Q: The target is a Fis family transcriptional regulator from Burkholderiaceae, possibly one domain of it: MPANRKTRKPYIARSKRKDITSFLFEGNAPLDNSTRTAILTAVHAAALSISRGENVKSAWHTVVNALNIAQILCEEAGNGKVGLEVVYAAQNAMIDAAERFHATGRLVFGAGGLPAMNSGIDLFEQLIETVTKLQYTRAAGESVRRNESGKVVMVRNSGGTKRFELRAA

The starting design is an 81-residue minibinder: SMREQIFEMIVQLLKIPIRDYENEREEIQEAIEDIEEDIKEGGASEELLRQLRDAKRDFEKVNRELREAKDRLERYKAKHQ

Predicted structure:
């Protein structure tokens, strides 16, 4: 059948491809150092602001956004169940603190809440240090899409993931 | 332990680009072999020679990227073992 073998499709160089496949392979590079540093600096500054009771609305959203991205990255991992437990505990601590803020005007964590938040931030840091540009960009975009759609995600303990917003007292 | 399970999760995330590069390398190698067979059977046209050059360049590039991805995995293991 030699004659039929002469009809193979031509090879298209990686640099000349214009489809999603070429985008995926270029996205397998790691997140660049300057971008990673900027993100981690913002999250750590937010955690400090929360602990000092300063700018708590902005800081709360910064940490929650990071935890939502960590959630999606763990969902995409092949064995991310324990990572999700860490993220969910941190998210629940953030929600509990926000509920106390609405009730009292102060962003206050219950017993174990600050350790849970800090463990979630530590996990986010490990994830962002290791993921590719594509993995992070996709997770960040999916996080925004989930927040804009207002979808409720069922979790193992029936808590669900909801968009939550801190309002000024 | 939770710490060990987080480590294994991140190791799996780091293996994803490695597997993707390995798969692409296999596809490019097969393309090179097909082009070389076509040249042997039907002669080297300008188009076939261009395709072969492009495929061989891509093979070299994907090998560098694969090596870099494997290095990232090993550095993570060394830092967090």
């Amino acid at each position: 059948m030699p004659a039929n073998r002469k009809t193979r499709k031509p090879y298209i160089a990686r640099s000349k491809r214009k489809d999603i496949t070429s985008f995926l392979f270029e996205g397998n590079a790691p997140l660049d150092n300057s971008t990673r540093t900027a993100i981690l600096t913002a999250v750590h500054a937010a955690a400090l602001s929360i602990s000092r009771g300063e700018n708590v609305k902005s800081a709360w959203h910064t940490v929650v956004n990071a935890l939502n991205i960590a959630q999606i990255l763990c969902e995409e991992a092949g064995n991310g169940k324990v990572g999700l437990e860490v993220v969910y505990a941190a998210q629940n601590a953030m929600i509990d603190a926000a509920e106390r803020f609405h009730a009292t005007g102060r962003l206050v964590f219950g017993a174990g809440g600050l350790p849970a938040m800090n463990s979630g931030i530590d996990l986010f840091e490990q994830l962002i240090e290791t993921v590719t540009k594509l993995q992070y960009t996709r997770a960040a975009g999916e996080s925004v899409r989930r927040n804009e759609s207002g979808k409720v995600v069922m979790v193992r303990n029936s808590g669900g993931t909801k968009r939550f917003e801190l309002r000024a007292a | 332990s939770m710490r060990e399970q987080i480590f294994e999760m991140i190791v799996q995330l780091l293996k994803i680009p490695i597997r993707d590069y390995e798969n692409e390398r296999e596809e490019i190698q097969e393309a090179i072999e097909d082009i070389e067979e076509d040249i042997k059977e039907g002669g080297a046209s300008e188009e076939l020679l261009r395709q072969l050059r492009d495929a061989k360049r891509d093979f070299e590039k994907v090998n560098r990227e694969l090596r870099e991805a494997k290095d990232r995995l090993e550095r993570y293991k060394a830092k967090h073992q």

Where do they meet?

A: The binder has two helices. Early in the first, I6, M9 and I10 lie against a largely nonpolar target surface that includes C74, V82, L123 and T130. Further along, acidic binder residues face the target's K6, R8 and R14, while the second helix covers target Y11. All structures here are computed, and every outcome comes from a prediction rather than a measurement.

Q: What is the verdict on I10L with R72K?

A: Neutral; predicted binding is flat, so neither is kept. L10 retains isoleucine's contacts with target Q126 and T130 and adds L127. K72 trades target P30 for a hydrogen bond to the T130 backbone, while binder Y76 loses its bond to target Q126. Gains and losses may cancel.

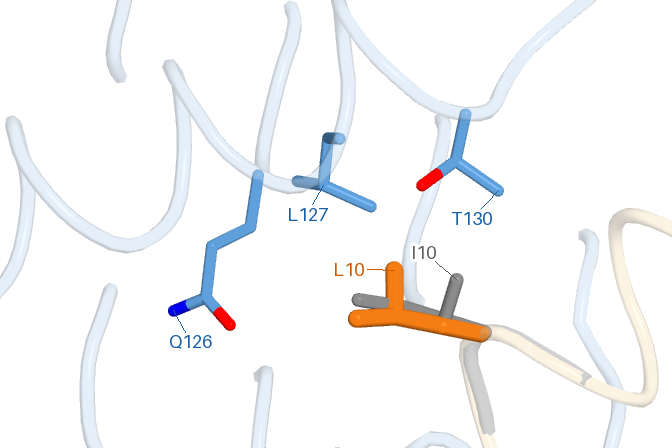
I10L beside target Q126, L127 and T130, with the old side chain gray, the new one orange and target residues blue. Each close-up shows one of several predicted models, with close polar atoms joined by dashes; the description keeps to bonds found in a majority of the models.

Q: What would you expect from Y21W with Q51E?

A: Expect roughly unchanged binding. The larger W21 still touches target N28 and reaches F25, while E51 keeps glutamine's contacts and adds a salt bridge to target R8. The additions bring no evident benefit, and the starting design stays.

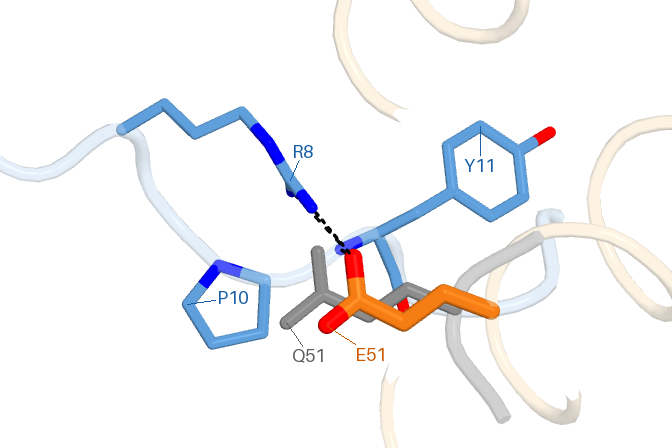
Q51E with target R8, P10 and Y11.

Q: Would E8T with L14S compromise the hold?

A: Unlikely; the predicted hold stays about the same, and neither is adopted. Binder position 8 only grazes target N79 either way. The small S14 gives up most of leucine's contact with target T130, suggesting that contact contributes little here.

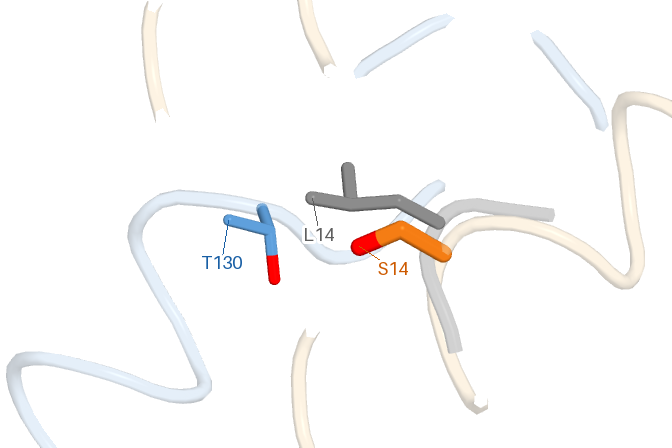
L14S beside target T130.

Q: How would you judge M9F with L14H?

A: Favourable; predicted binding goes up, making this the best design so far. F9 occupies methionine's place against target C74, A77, N79 and G80, leaving G83 but reaching V82 and L127. A broad aromatic ring plausibly fills this nonpolar patch better. H14 rests on target T130 as leucine did, and may share the credit.

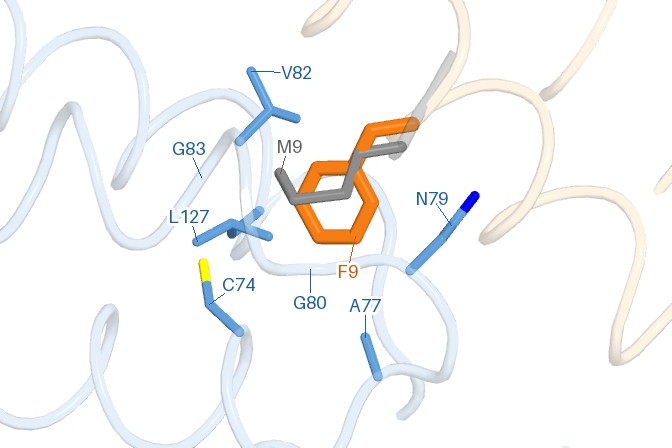
M9F among target C74, A77, N79, G80, V82, G83 and L127.

Q: What should I expect from H80Y?

A: Stronger binding, the prediction says, and Y80 is carried forward. Both rings lie against target Q126 near the binder's C-terminus. New links appear from binder K79 to target E129 and binder D20 to target N28, so the larger ring may help by adjusting how the helices sit.

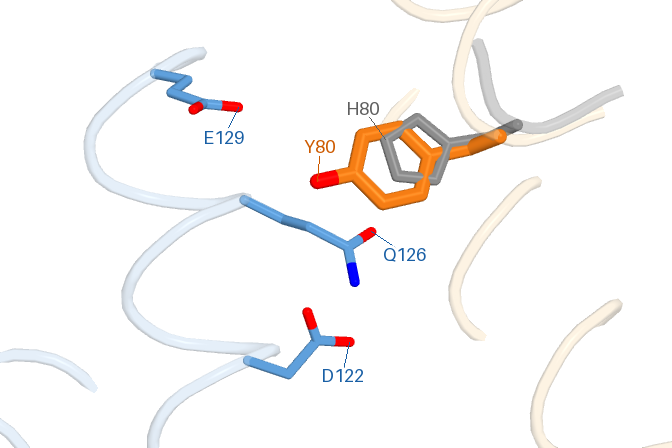
H80Y near target D122, Q126 and E129.

Q: Would L13F with H14N weaken the hold?

A: Yes, the predicted hold weakens sharply, so both are dropped. Where leucine only brushed the target, F13 presses against its L73, L127, V131 and Q135, and N14 adds a hydrogen bond to T130. However, binder F9 loses target V82 and binder I10 loses T130. The extra bulk may displace neighbouring side chains.

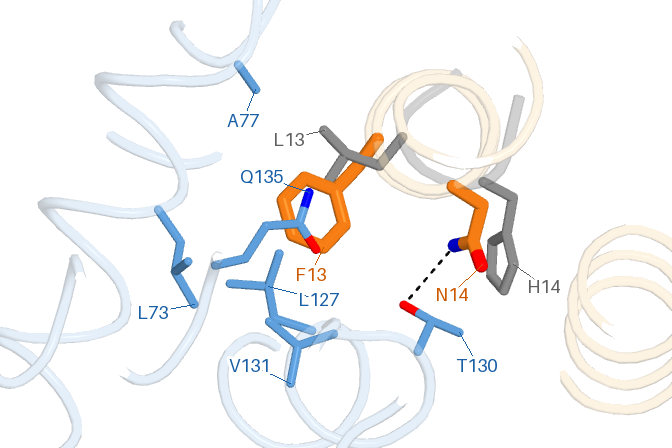
L13F and H14N with target L73, A77, L127, T130, V131 and Q135.

Q: What verdict do you give P17N with D34A?

A: Favourable; modelled binding rises, and this becomes the best design so far. P17 touched target N28, whereas N17 hydrogen-bonds to the target's T130 backbone, and binder H14 now bonds to T130 too. Removing a proline may also steady the helix. A34 still touches target R8 but loses aspartate's salt bridge. The two effects cannot be separated.

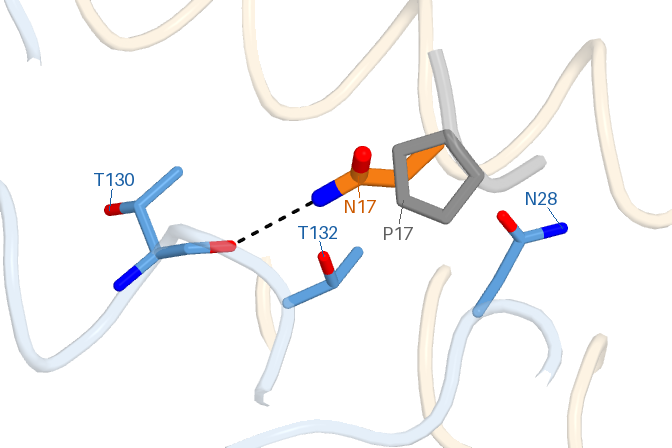
P17N with target N28, T130 and T132.

Q: And what would you expect of H14L with N17P?

A: Expect much weaker binding; H14 and N17 stay. Restoring these starting residues removes their hydrogen bonds to target T130, which neither leucine's side chain nor proline can supply. Binder Y21 also loses its bond to the target's N28 backbone. Polar side chains appear to suit this spot.

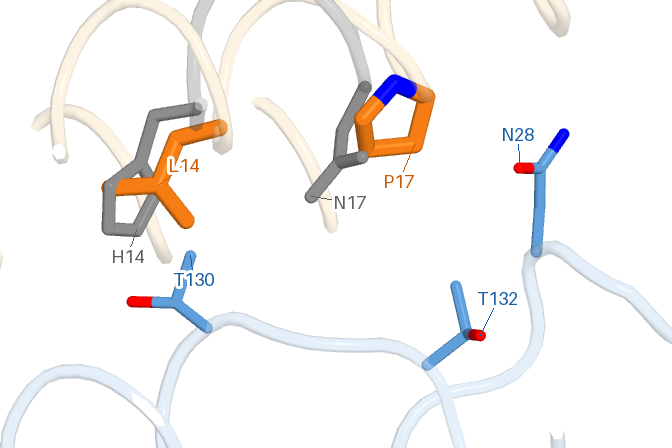
H14L and N17P with target N28, T130 and T132.

Q: Is R50F likely to loosen the hold?

A: Unlikely; the computed hold is about the same, and R50 stays. Phenylalanine removes a positive charge near target K16, and binder D54 pairs with that lysine. But F50 finds no lasting contact, and binder E41 loses its bridge to target K6, perhaps offsetting the relief.

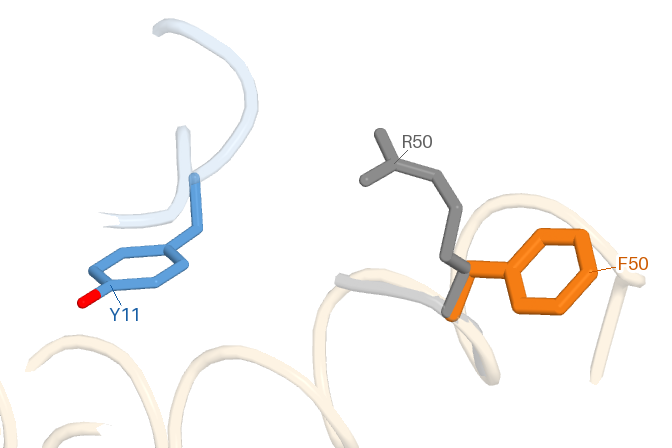
R50F with target Y11.

Q: How do you rate A34E?

A: Neutral; predicted binding is level, and alanine remains. Glutamate touches target R8 as alanine does, without forming a salt bridge. Binder D38 already pairs with that arginine, which may make another acid redundant.

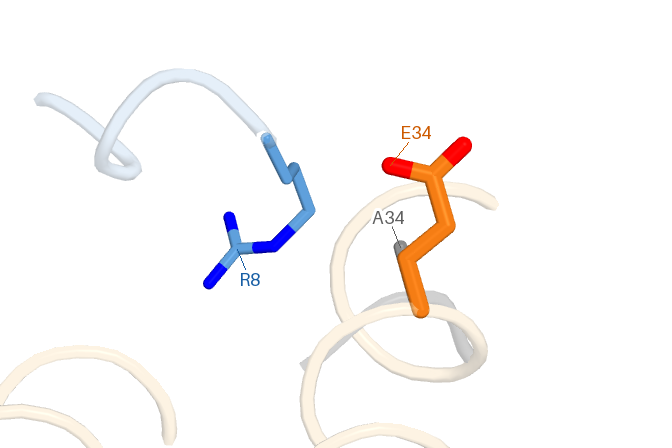
A34E beside target R8.

Q: What do you anticipate from F9N with D54L?

A: Much weaker binding is expected, so neither is kept. The small, polar N9 only skims the target patch from C74 to L127 that phenylalanine filled. L54 keeps aspartate's contact with target Y11 but loses A13. The vacated nonpolar patch is the likelier cause, though D54L may contribute.

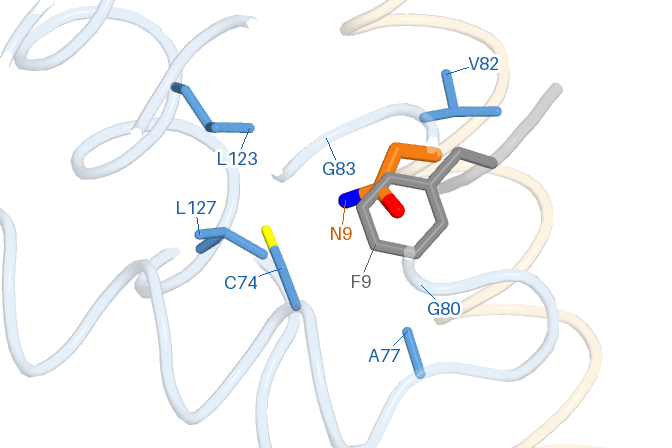
F9N among target C74, A77, G80, V82, G83, L123 and L127.

Q: Would E24D with Y76F compromise the hold?

A: Yes, severely, in the prediction; both are discarded. Aspartate is one carbon shorter than glutamate and loses the salt bridges to target R14 and R17. F76 still touches target Q126 but lacks the hydroxyl that bonded to it. Either loss could matter, although the I10L/R72K variant tolerates losing that hydrogen bond.

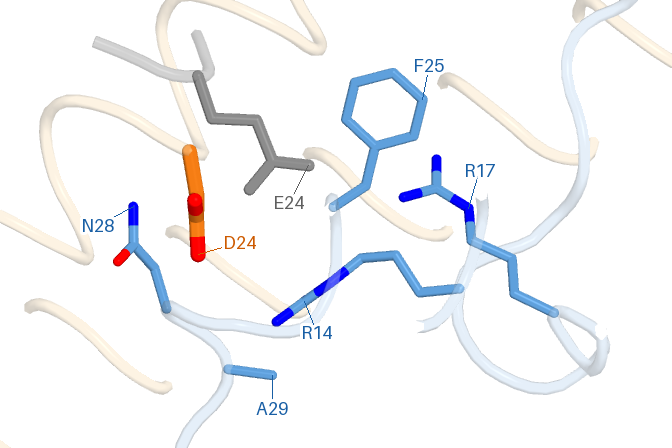
E24D with target R14, R17, F25, N28 and A29.

Q: What is your verdict on A55Y with Y80A?

A: Unfavourable; predicted binding goes down, and neither is retained. Y55 extends alanine's contact with target Y11, bonding to its backbone and reaching A13. A80 is too short to keep tyrosine's contact with target Q126. That loss fits the earlier gain from H80Y, but bulk at 55 could also disturb the fit.

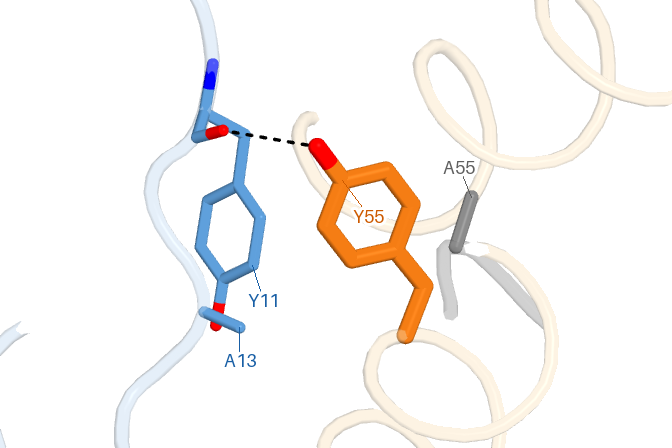
A55Y with target Y11 and A13.

Q: What would you expect with Y21E?

A: Expect about the same binding, so Y21 stays. Glutamate trades tyrosine's hydrogen bond to the target's N28 backbone for a salt bridge to target R14. Binder H14 loses its bond to target T130 while binder N17 gains bonds to T130 and Q135, so these polar links seem partly interchangeable.

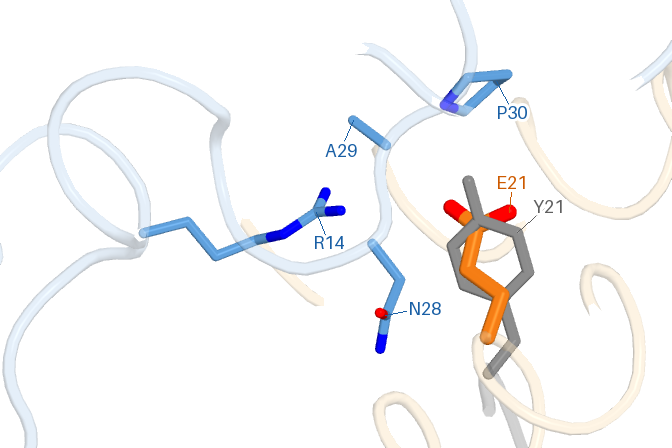
Y21E with target R14, N28, A29 and P30.

Q: Would E41K with Q51E undermine the hold?

A: Unlikely; the modelled hold hardly changes, and neither is adopted. Reversing the charge at 41 breaks the salt bridge to target K6. E51 gains one to target R8 and still bonds to the Y11 backbone, though it packs less against that residue. One bridge may replace the other.

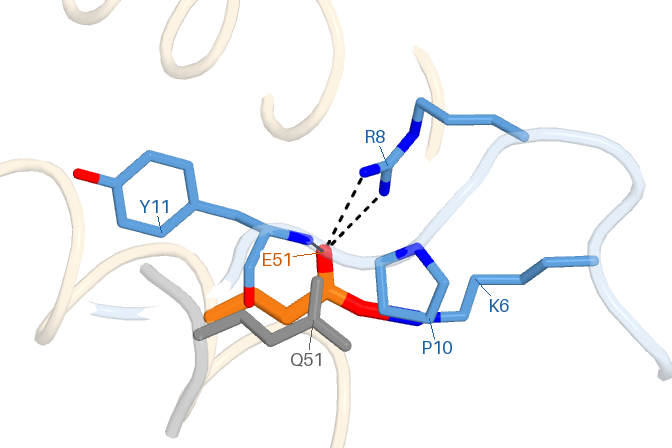
Q51E with target K6, R8, P10 and Y11.

Q: How would you judge I35D with R72M?

A: Unfavourable; computed binding falls, so both are left behind. I35 lightly touched target R8 and Y11, whereas D35 makes no stable contact. M72 keeps arginine's contact with target P30 and adds T130. These changes explain little, though aspartate's poor helix propensity may count.

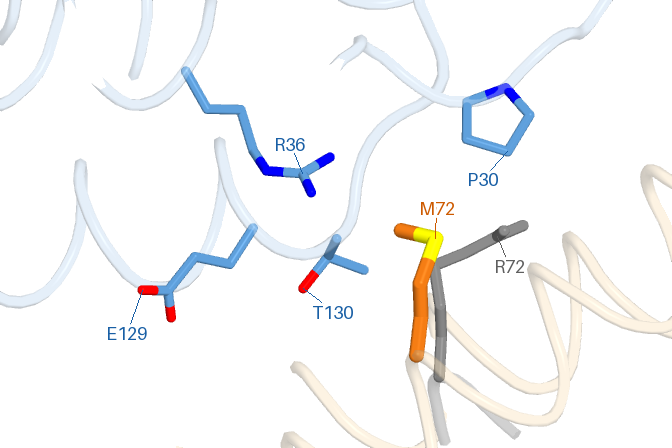
R72M with target P30, R36, E129 and T130.

Q: What do you expect from D20N with Y80R?

A: Expect little change in binding, so the best design so far stands. Binder position 20 only grazes target N28 in either form. R80 keeps tyrosine's contact with target Q126 and adds a salt bridge to D122, suggesting that a long side chain can substitute for the ring.

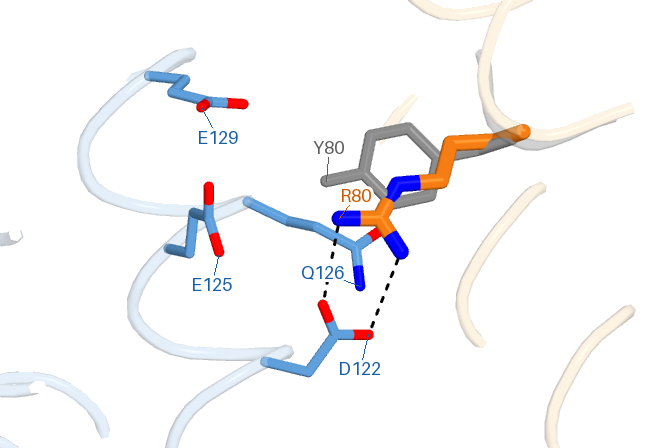
Y80R with target D122, E125, Q126 and E129.

Q: Which design comes out best overall?

A: The one carrying M9F, L14H, P17N, D34A and H80Y, which has a confidently modelled interface and is predicted to bind far better than the start: SMREQIFEFIVQLHKINIRDYENEREEIQEAIEAIEEDIKEGGASEELLRQLRDAKRDFEKVNRELREAKDRLERYKAKYQ

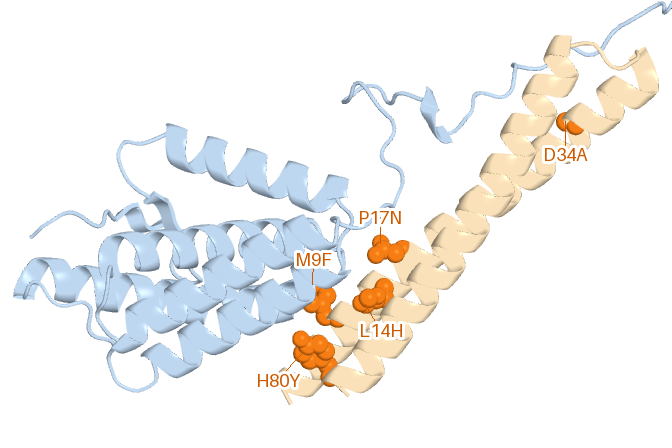
The final complex, with the target pale blue, the binder pale orange and side chains that differ from the start as orange spheres.

Q: What does this target want from a binder?

A: The predictions favour a large hydrophobic side chain at binder position 9, against target C74, V82 and L127, flanked by aliphatic residues at 6 and 10. They favour hydrogen-bonding residues at 14 and 17 beside target T130, and a large side chain at 80 against target Q126, with tyrosine preferred to histidine. Binder E24 reaches target R14 and R17, Y76 bonds to target Q126, and Q51, D54, A55 and D58 cover target Y11.

Extra salt bridges and nearby acids bring no clear predicted gain. Avoid a small polar residue at 9, leucine and proline together at 14 and 17, added bulk at 13 or 55, aspartate at 24 or 35, and alanine at 80. Each of these warnings comes from paired substitutions, so the blame on any single position is tentative.